The binder covered a patch of the integron gene cassette protein from Pseudomonadota where strands meet loops. Phenylalanine, proline and isoleucine side chains gave this surface a greasy character, with several acidic residues and an arginine alongside them.

Target sequence: MSYDLIVYLKRNVMPSPEAWRAAIVEAGFPVALDSEFDMDTFSGFLPCPVRGEISGFEYYASNVSSEDVEEMQLAPGTDFSVQFCIGSRPLELVSAIAASSVLAAMTGGSLDDPQTGESVLADSAIGWARHQLAQAEA

The starting design, a 68-residue minibinder: NPPPLTPAEGYRDFFLSAIRRYRAAGDLTEGQARDFEALLEVVAARDDDDEWNEFFRELEAAHERGRQ

The binder's N-terminal loop lay along target F42, S43 and F45, its first helix crossed target F45, P47 and P49, and its third helix met the target loop around I54. Each trial mutated the parent sequence, meaning the best design up to that point. All structures and binding changes were computational predictions, and none was confirmed by measurement.

## Trial 1: F56W

Binder F56, in the third helix, rested against target P49, G52 and E53. For the F56W variant, predicted affinity fell far below that of the parent sequence. The binder could no longer be placed reliably on the target, leaving no new contacts to inspect. Tryptophan's double ring may have been too broad for this spot.

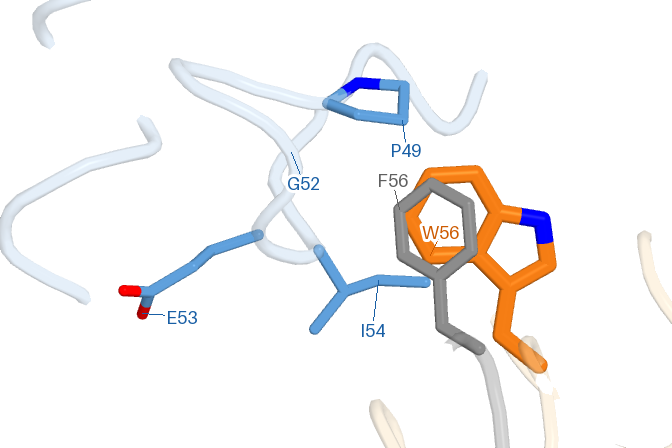
F56W, with the old side chain in gray, the new one in orange, and target P49, G52, E53 and I54 in blue. Throughout, dashed lines are the polar contacts of just the one model drawn; the discussion ignores those that don't recur across predictions.

## Trial 2: F56A

F56A cut the same ring, with its contacts to target P49, G52 and E53, back to a methyl group. Introducing it greatly decreased predicted affinity. Alanine made no lasting contact with the target, which suggested that a substantial side chain was needed to reach this loop.

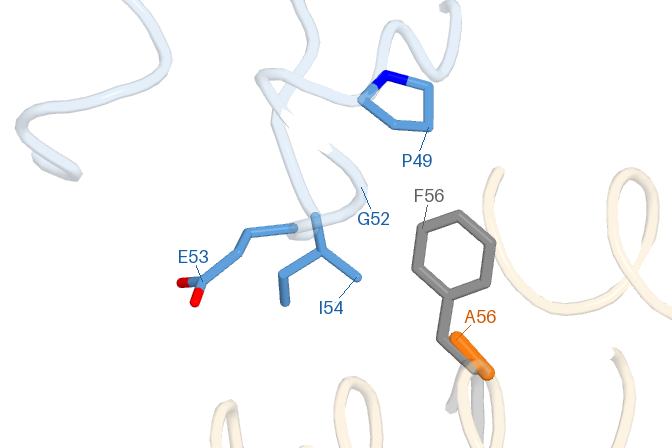
F56A beside target P49, G52, E53 and I54.

## Trial 3: Y11I+N53M

Binder Y11, in the first helix, touched target F45, P47, I54 and S55. Binder N53, in the third, lay against target E53 and I54 and hydrogen-bonded to the I54 backbone. The Y11I+N53M variant was predicted to bind much worse, and no dependable bound arrangement emerged. Methionine lacks asparagine's hydrogen-bonding amide, and isoleucine branches close to the backbone, so either mutation could have been responsible.

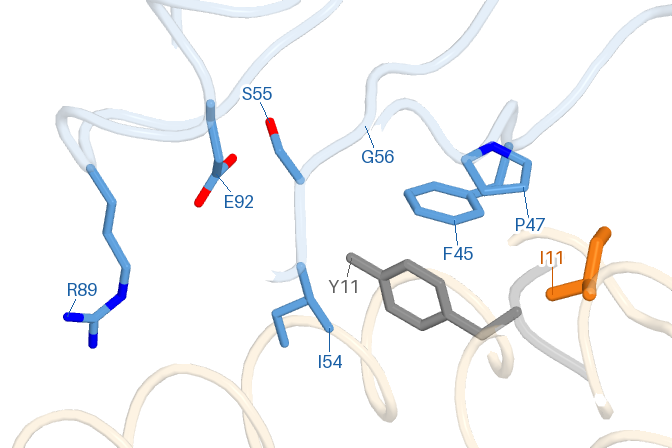
Y11I with nearby target residues, including F45, P47, I54 and S55.

## Trial 4: Y11M+W52F

Y11M replaced the binder tyrosine lying on target F45, P47, I54 and S55, while W52F shrank a third-helix ring that touched target I54. Predicted binding with Y11M+W52F improved, and the variant became the parent sequence.

Binder M11 kept target F45, P47 and I54 but gave up S55, and binder F52 still met target I54. Smaller nonpolar side chains may have settled more comfortably around that isoleucine, though the gain could not be assigned to either mutation alone.

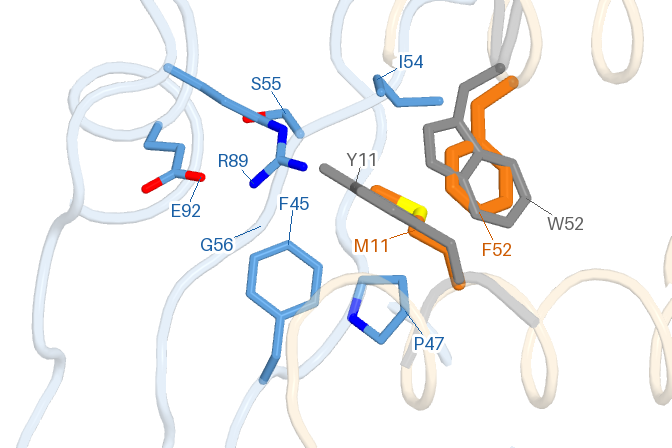
Y11M+W52F with nearby target residues, including F45, P47, I54 and S55.

## Trial 5: T6K

Binder T6, in the N-terminal loop, only grazed target F45. After T6K, the binder was expected to hold the target more loosely than the parent sequence did. Lysine made the same glancing contact, so the contacts did not explain the loss.

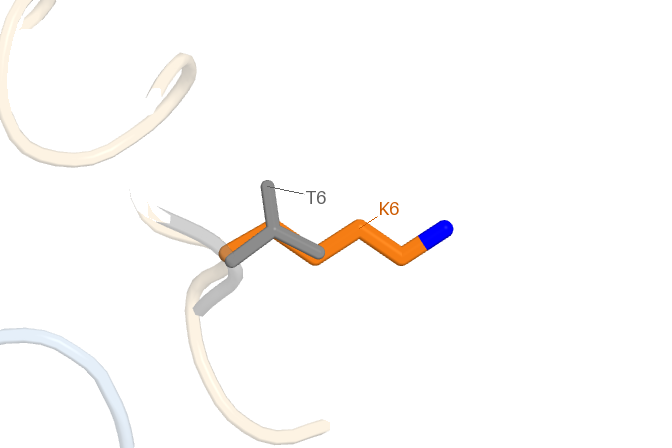
T6K, with no target residue close enough to be drawn.

## Trial 6: F14V

Binder F14 reached from the first helix to target D34, P47 and P49. For the F14V variant, computed affinity fell sharply, and the binder's position on the target became uncertain. Aromatic rings stack well against prolines, and the short valine probably could not span these two. Valine is also a relatively poor helix former.

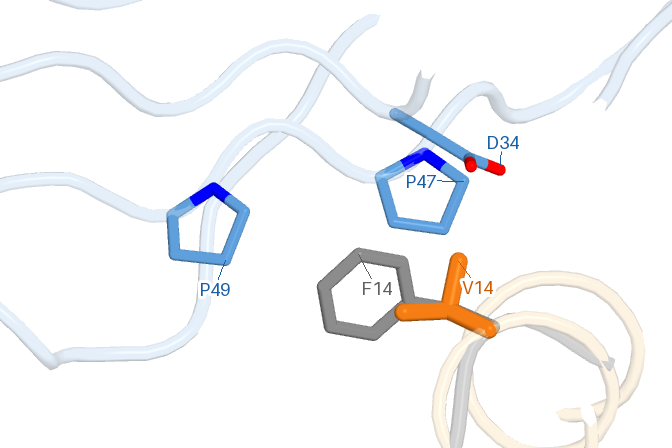
The F14V variant laid onto the earlier design's pose, with target D34, P47 and P49.

## Trial 7: P7R

Binder P7 sat at the beginning of the first helix, against target F45. Introducing P7R increased predicted affinity, and the mutation joined the parent sequence.

The arginine kept target F45, reached target R89 and formed a salt bridge with target E92. Approaching R89 put two positive charges close together, but the attraction to E92 and the added packing apparently outweighed that cost. Arginine can serve both purposes because its charged tip sits on a long hydrocarbon stem.

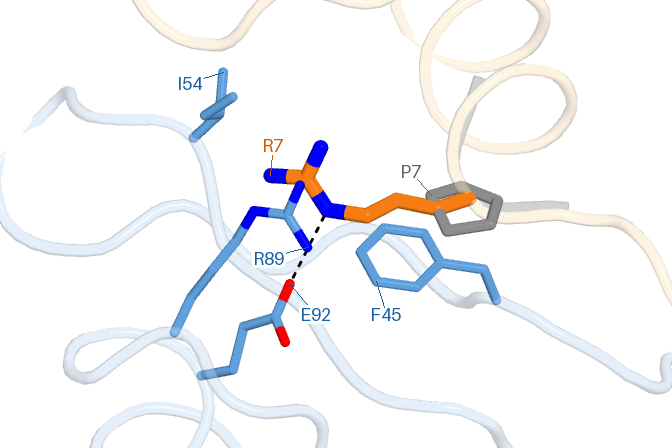
P7R beside target F45, I54, R89 and E92.

## Trial 8: L5Y+N53H

Binder L5 leaned on target F42 and made backbone-to-backbone hydrogen bonds with target S43 and F45. Binder N53 touched target E53 and I54, bonding to the latter's backbone. The L5Y+N53H variant was predicted to bind far worse.

Binder Y5 kept the leucine's contacts and added target G44. Binder H53 still touched target I54 but lost the hydrogen bond and target E53. Elsewhere, binder D49 and F52 left target I54 as binder F56 met it, binder R7 stopped packing against target R89, and binder R57 gained a salt bridge with target E53. The reshuffled third-helix contacts made N53H the likelier cause, although it was not tested alone.

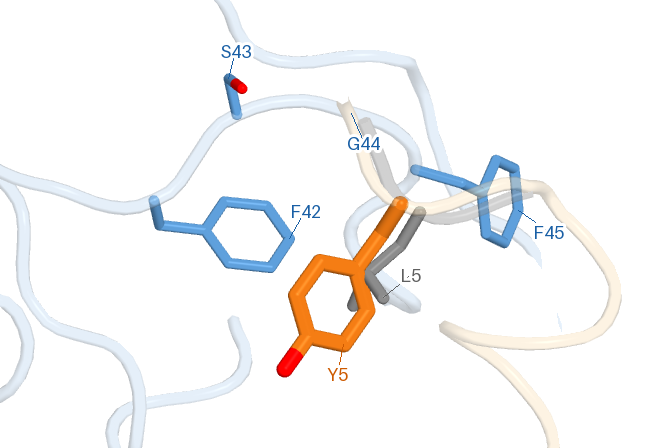
L5Y beside target F42, S43, G44 and F45.

## Trial 9: T6M

T6M put a longer, nonpolar side chain in place of the binder threonine that brushed target F45. Predicted binding worsened. Methionine likewise only skimmed F45, and binder P4 lost its contact with target S43. Since lysine had also scored a loss here, threonine may have helped shape the binder itself, as it often does by capping the start of a helix.

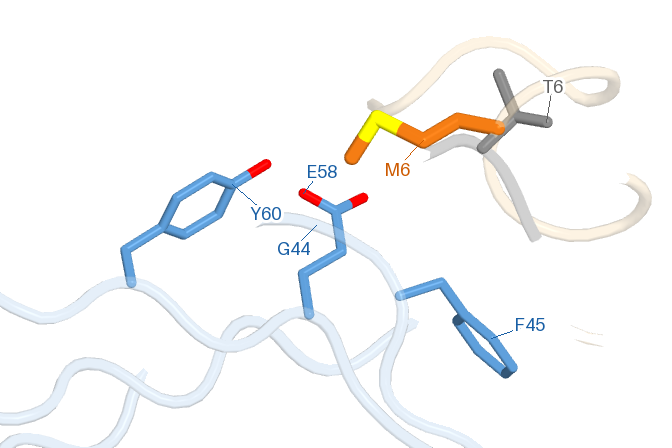
T6M beside target G44, F45, E58 and Y60.

## Trial 10: M11L

Binder M11 lay among target F45, P47 and I54. After M11L, the binder was predicted to hold the target more tightly than the parent sequence did, and the mutation was carried forward.

Leucine touched the same residues, so no new partner accounted for the gain. It is less flexible than methionine and well suited to helices, and may have filled this hydrophobic site while giving up less freedom of movement.

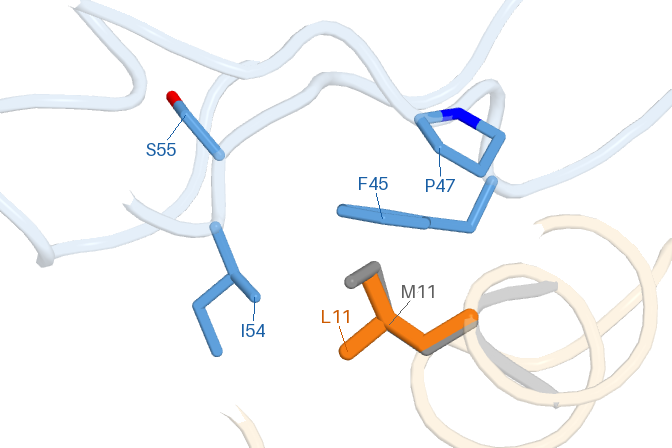
M11L beside target F45, P47, I54 and S55.

## Trial 11: F56Y

F56Y added a hydroxyl to the binder ring resting on target P49, G52 and E53. For this variant, predicted affinity stayed about level, and the parent sequence kept its phenylalanine. Tyrosine preserved those contacts. Together with the alanine and tryptophan trials, this suggested that a single aromatic ring fitted the site and that the hydroxyl mattered little.

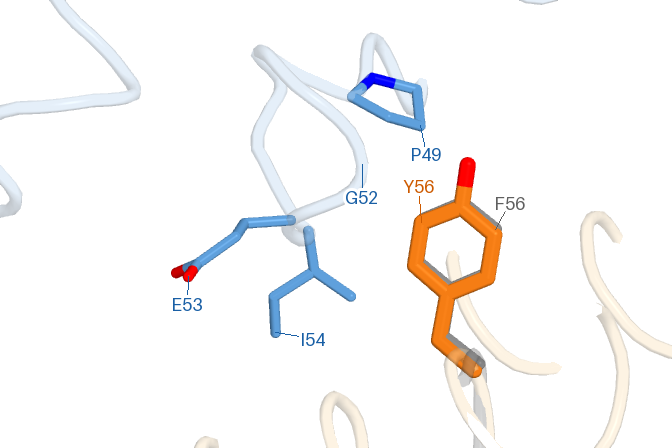
F56Y beside target P49, G52, E53 and I54.

## Trial 12: N53F

Binder N53 contacted target E53 and I54, with its side chain hydrogen-bonded to the I54 backbone. Introducing N53F decreased computed affinity by a wide margin.

The new ring touched only target I54 and could not make the bond. Binder D49 and F52 lost target I54, while binder F56 gained it and left target P49. Much of this echoed trial 8, now with a single mutation, suggesting that the small amide held the third helix in register.

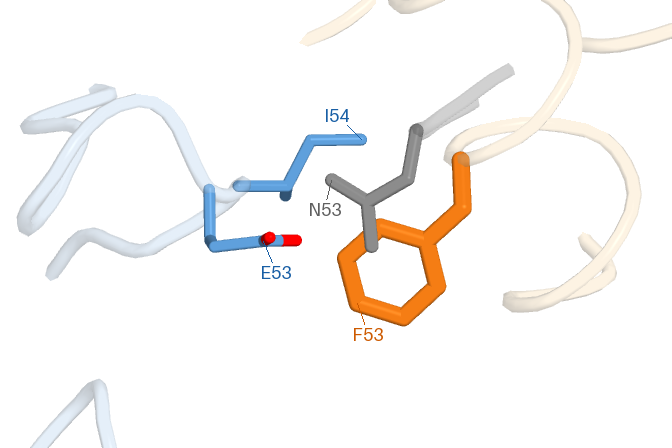
N53F beside target E53 and I54.

## Trial 13: R7E+F52I

R7E reversed the charge of the binder residue that touched target F45 and R89 and paired with target E92. F52I replaced a binder ring lying on target I54. The R7E+F52I variant was predicted to bind much worse.

Binder E7 kept target F45 but brought a negative charge close to target E92. Binder I52 still met target I54, as F14 and F56 now did too. Binder D49 lost its packing against target I54 and R89, and binder N53 lost target E53. Turning a salt bridge into a repulsion was a plausible cause, but F52I may have contributed.

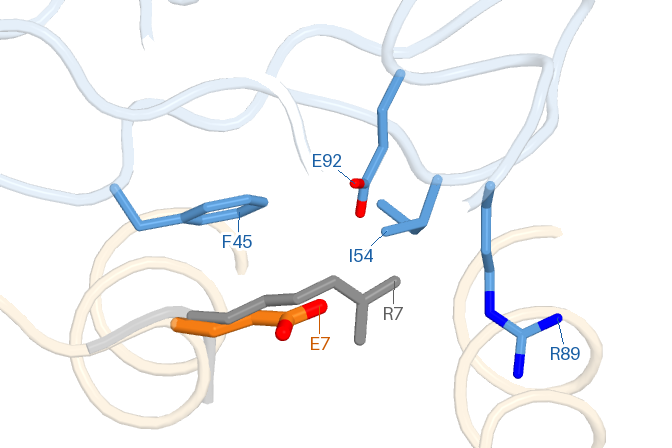
R7E beside target F45, I54, R89 and E92.

## Trial 14: R7Y+L11Y

Tyrosines replaced binder R7, which met target F45, R89 and E92, and binder L11, which met target F45, P47 and I54. Modelled binding with R7Y+L11Y worsened greatly.

Binder Y7 touched target F45, I54 and R89 but made no salt bridge. Binder Y11 kept the leucine's partners, added target S55 and hydrogen-bonded to the backbone of target C48 and S55. Packing was lost between binder P4, F15 and D49 and target S43, I54 and R89, respectively. The new hydrogen bonds evidently did not compensate, perhaps because of the missing charge pair or crowding by the two rings.

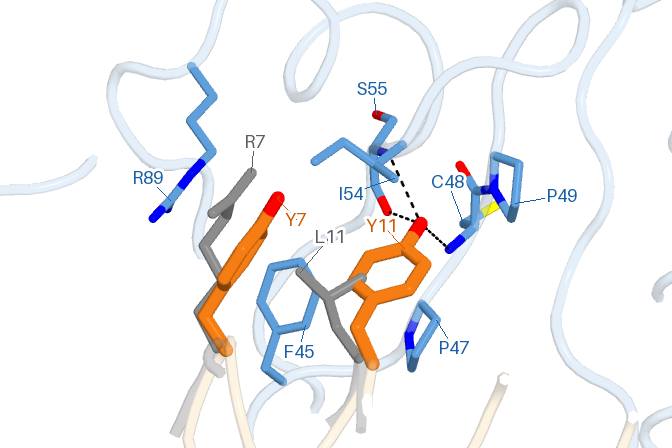
R7Y+L11Y with nearby target residues, including F45, C48, I54, S55 and R89.

## Trial 15: L5D+F52R

Binder L5 touched target F42 and paired its backbone with target S43 and F45, while binder F52 rested on target I54. After L5D+F52R, the binder was expected to grip the target more loosely than the parent sequence did.

Binder D5 lost the leucine's contacts and sat near the like charge of target E58, while binder R52 still reached target I54. Binder T6 gained a hydrogen bond to the backbone of target F45, but binder P4 left target S43 and Y60, and binder L11 left target P47. The N-terminal loop seemed to have slipped, though the two mutations' effects could not be separated.

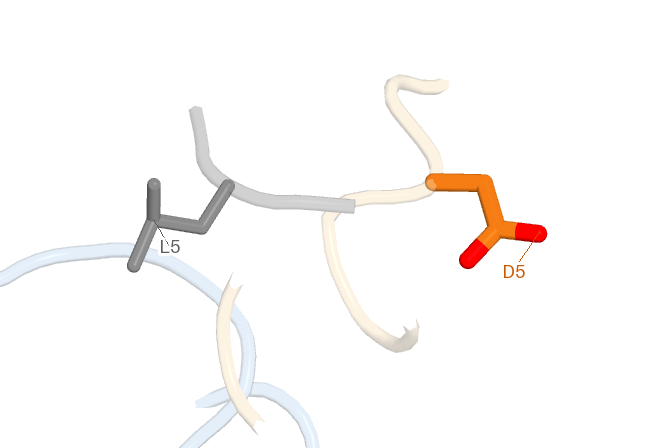
L5D, with the old binder laid onto the new pose and no target residue close enough to be drawn.

## Trial 16: R7L

Binder R7 lay against target F45 and R89 and formed the salt bridge with target E92. For the R7L variant, predicted affinity fell steeply.

Leucine kept the packing against F45 and R89 but lost the salt bridge, and binder F15 lost target I54. This single mutation supported the idea that arginine's charge mattered. It may not have been the whole explanation, since the original proline also lacked a charge and had trailed arginine by less, albeit in an earlier parent sequence.

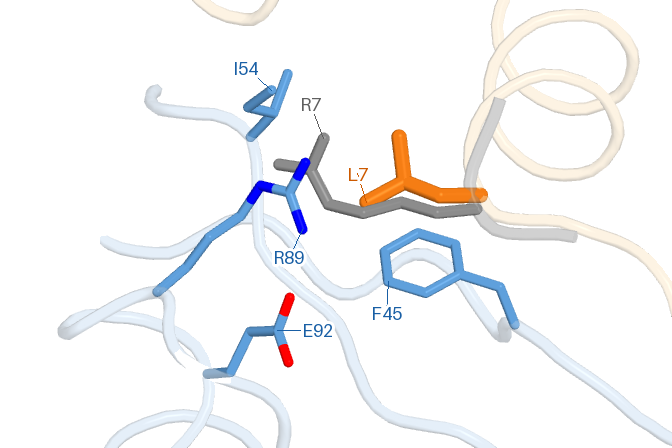
R7L beside target F45, I54, R89 and E92.

## Trial 17: F52N

F52N exchanged the binder ring on target I54 for a small polar amide. Introducing it decreased predicted affinity. The asparagine hardly reached I54, and binder D49 lost that contact as binder F56 gained it. Binder N53 and F56 also parted from target E53. Nonpolar bulk at position 52 probably both covered the isoleucine and helped seat the third helix.

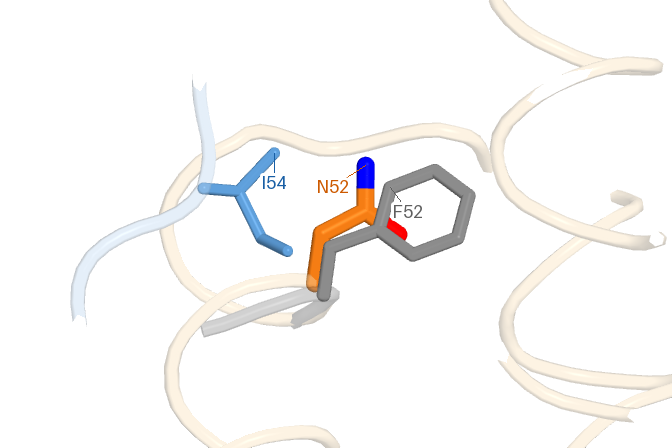
F52N beside target I54.

## What this target wants from a binder

The best design was the one from trial 10, carrying P7R+Y11L+W52F relative to the start. It was predicted to bind far better than the starting design, with a confidently modelled interface.

Final sequence: NPPPLTRAEGLRDFFLSAIRRYRAAGDLTEGQARDFEALLEVVAARDDDDEFNEFFRELEAAHERGRQ

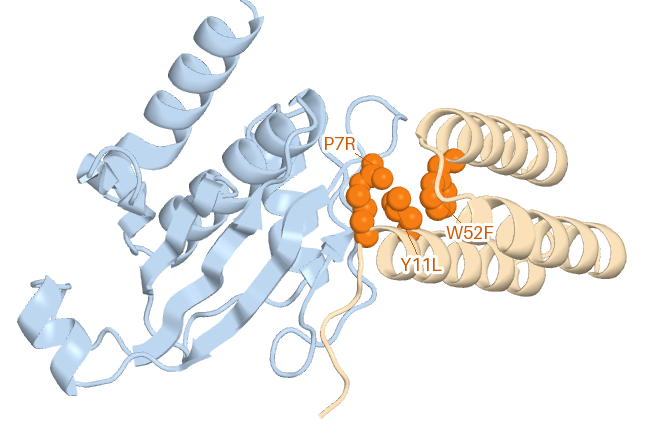
The whole final complex, with the target in pale blue, the binder in pale orange and the side chains that differ from the start as orange spheres.

The predictions favored close nonpolar cover of target F45, P47, P49 and I54. On the binder, that meant leucine at 11, phenylalanine at 14 and 52, and phenylalanine or tyrosine at 56. They also favored specific polar side chains: arginine at binder position 7 to pair with target E92, and asparagine at 53 to bond to the backbone of target I54. In the binder's N-terminal loop, they favored keeping T6 and, on weaker evidence from paired mutations, L5.

The binder changes to avoid, by these predictions, were shrinking the rings at 14, 52 or 56 to small side chains, enlarging 56 to tryptophan, putting a bulky residue at 53, and giving up the positive charge at 7.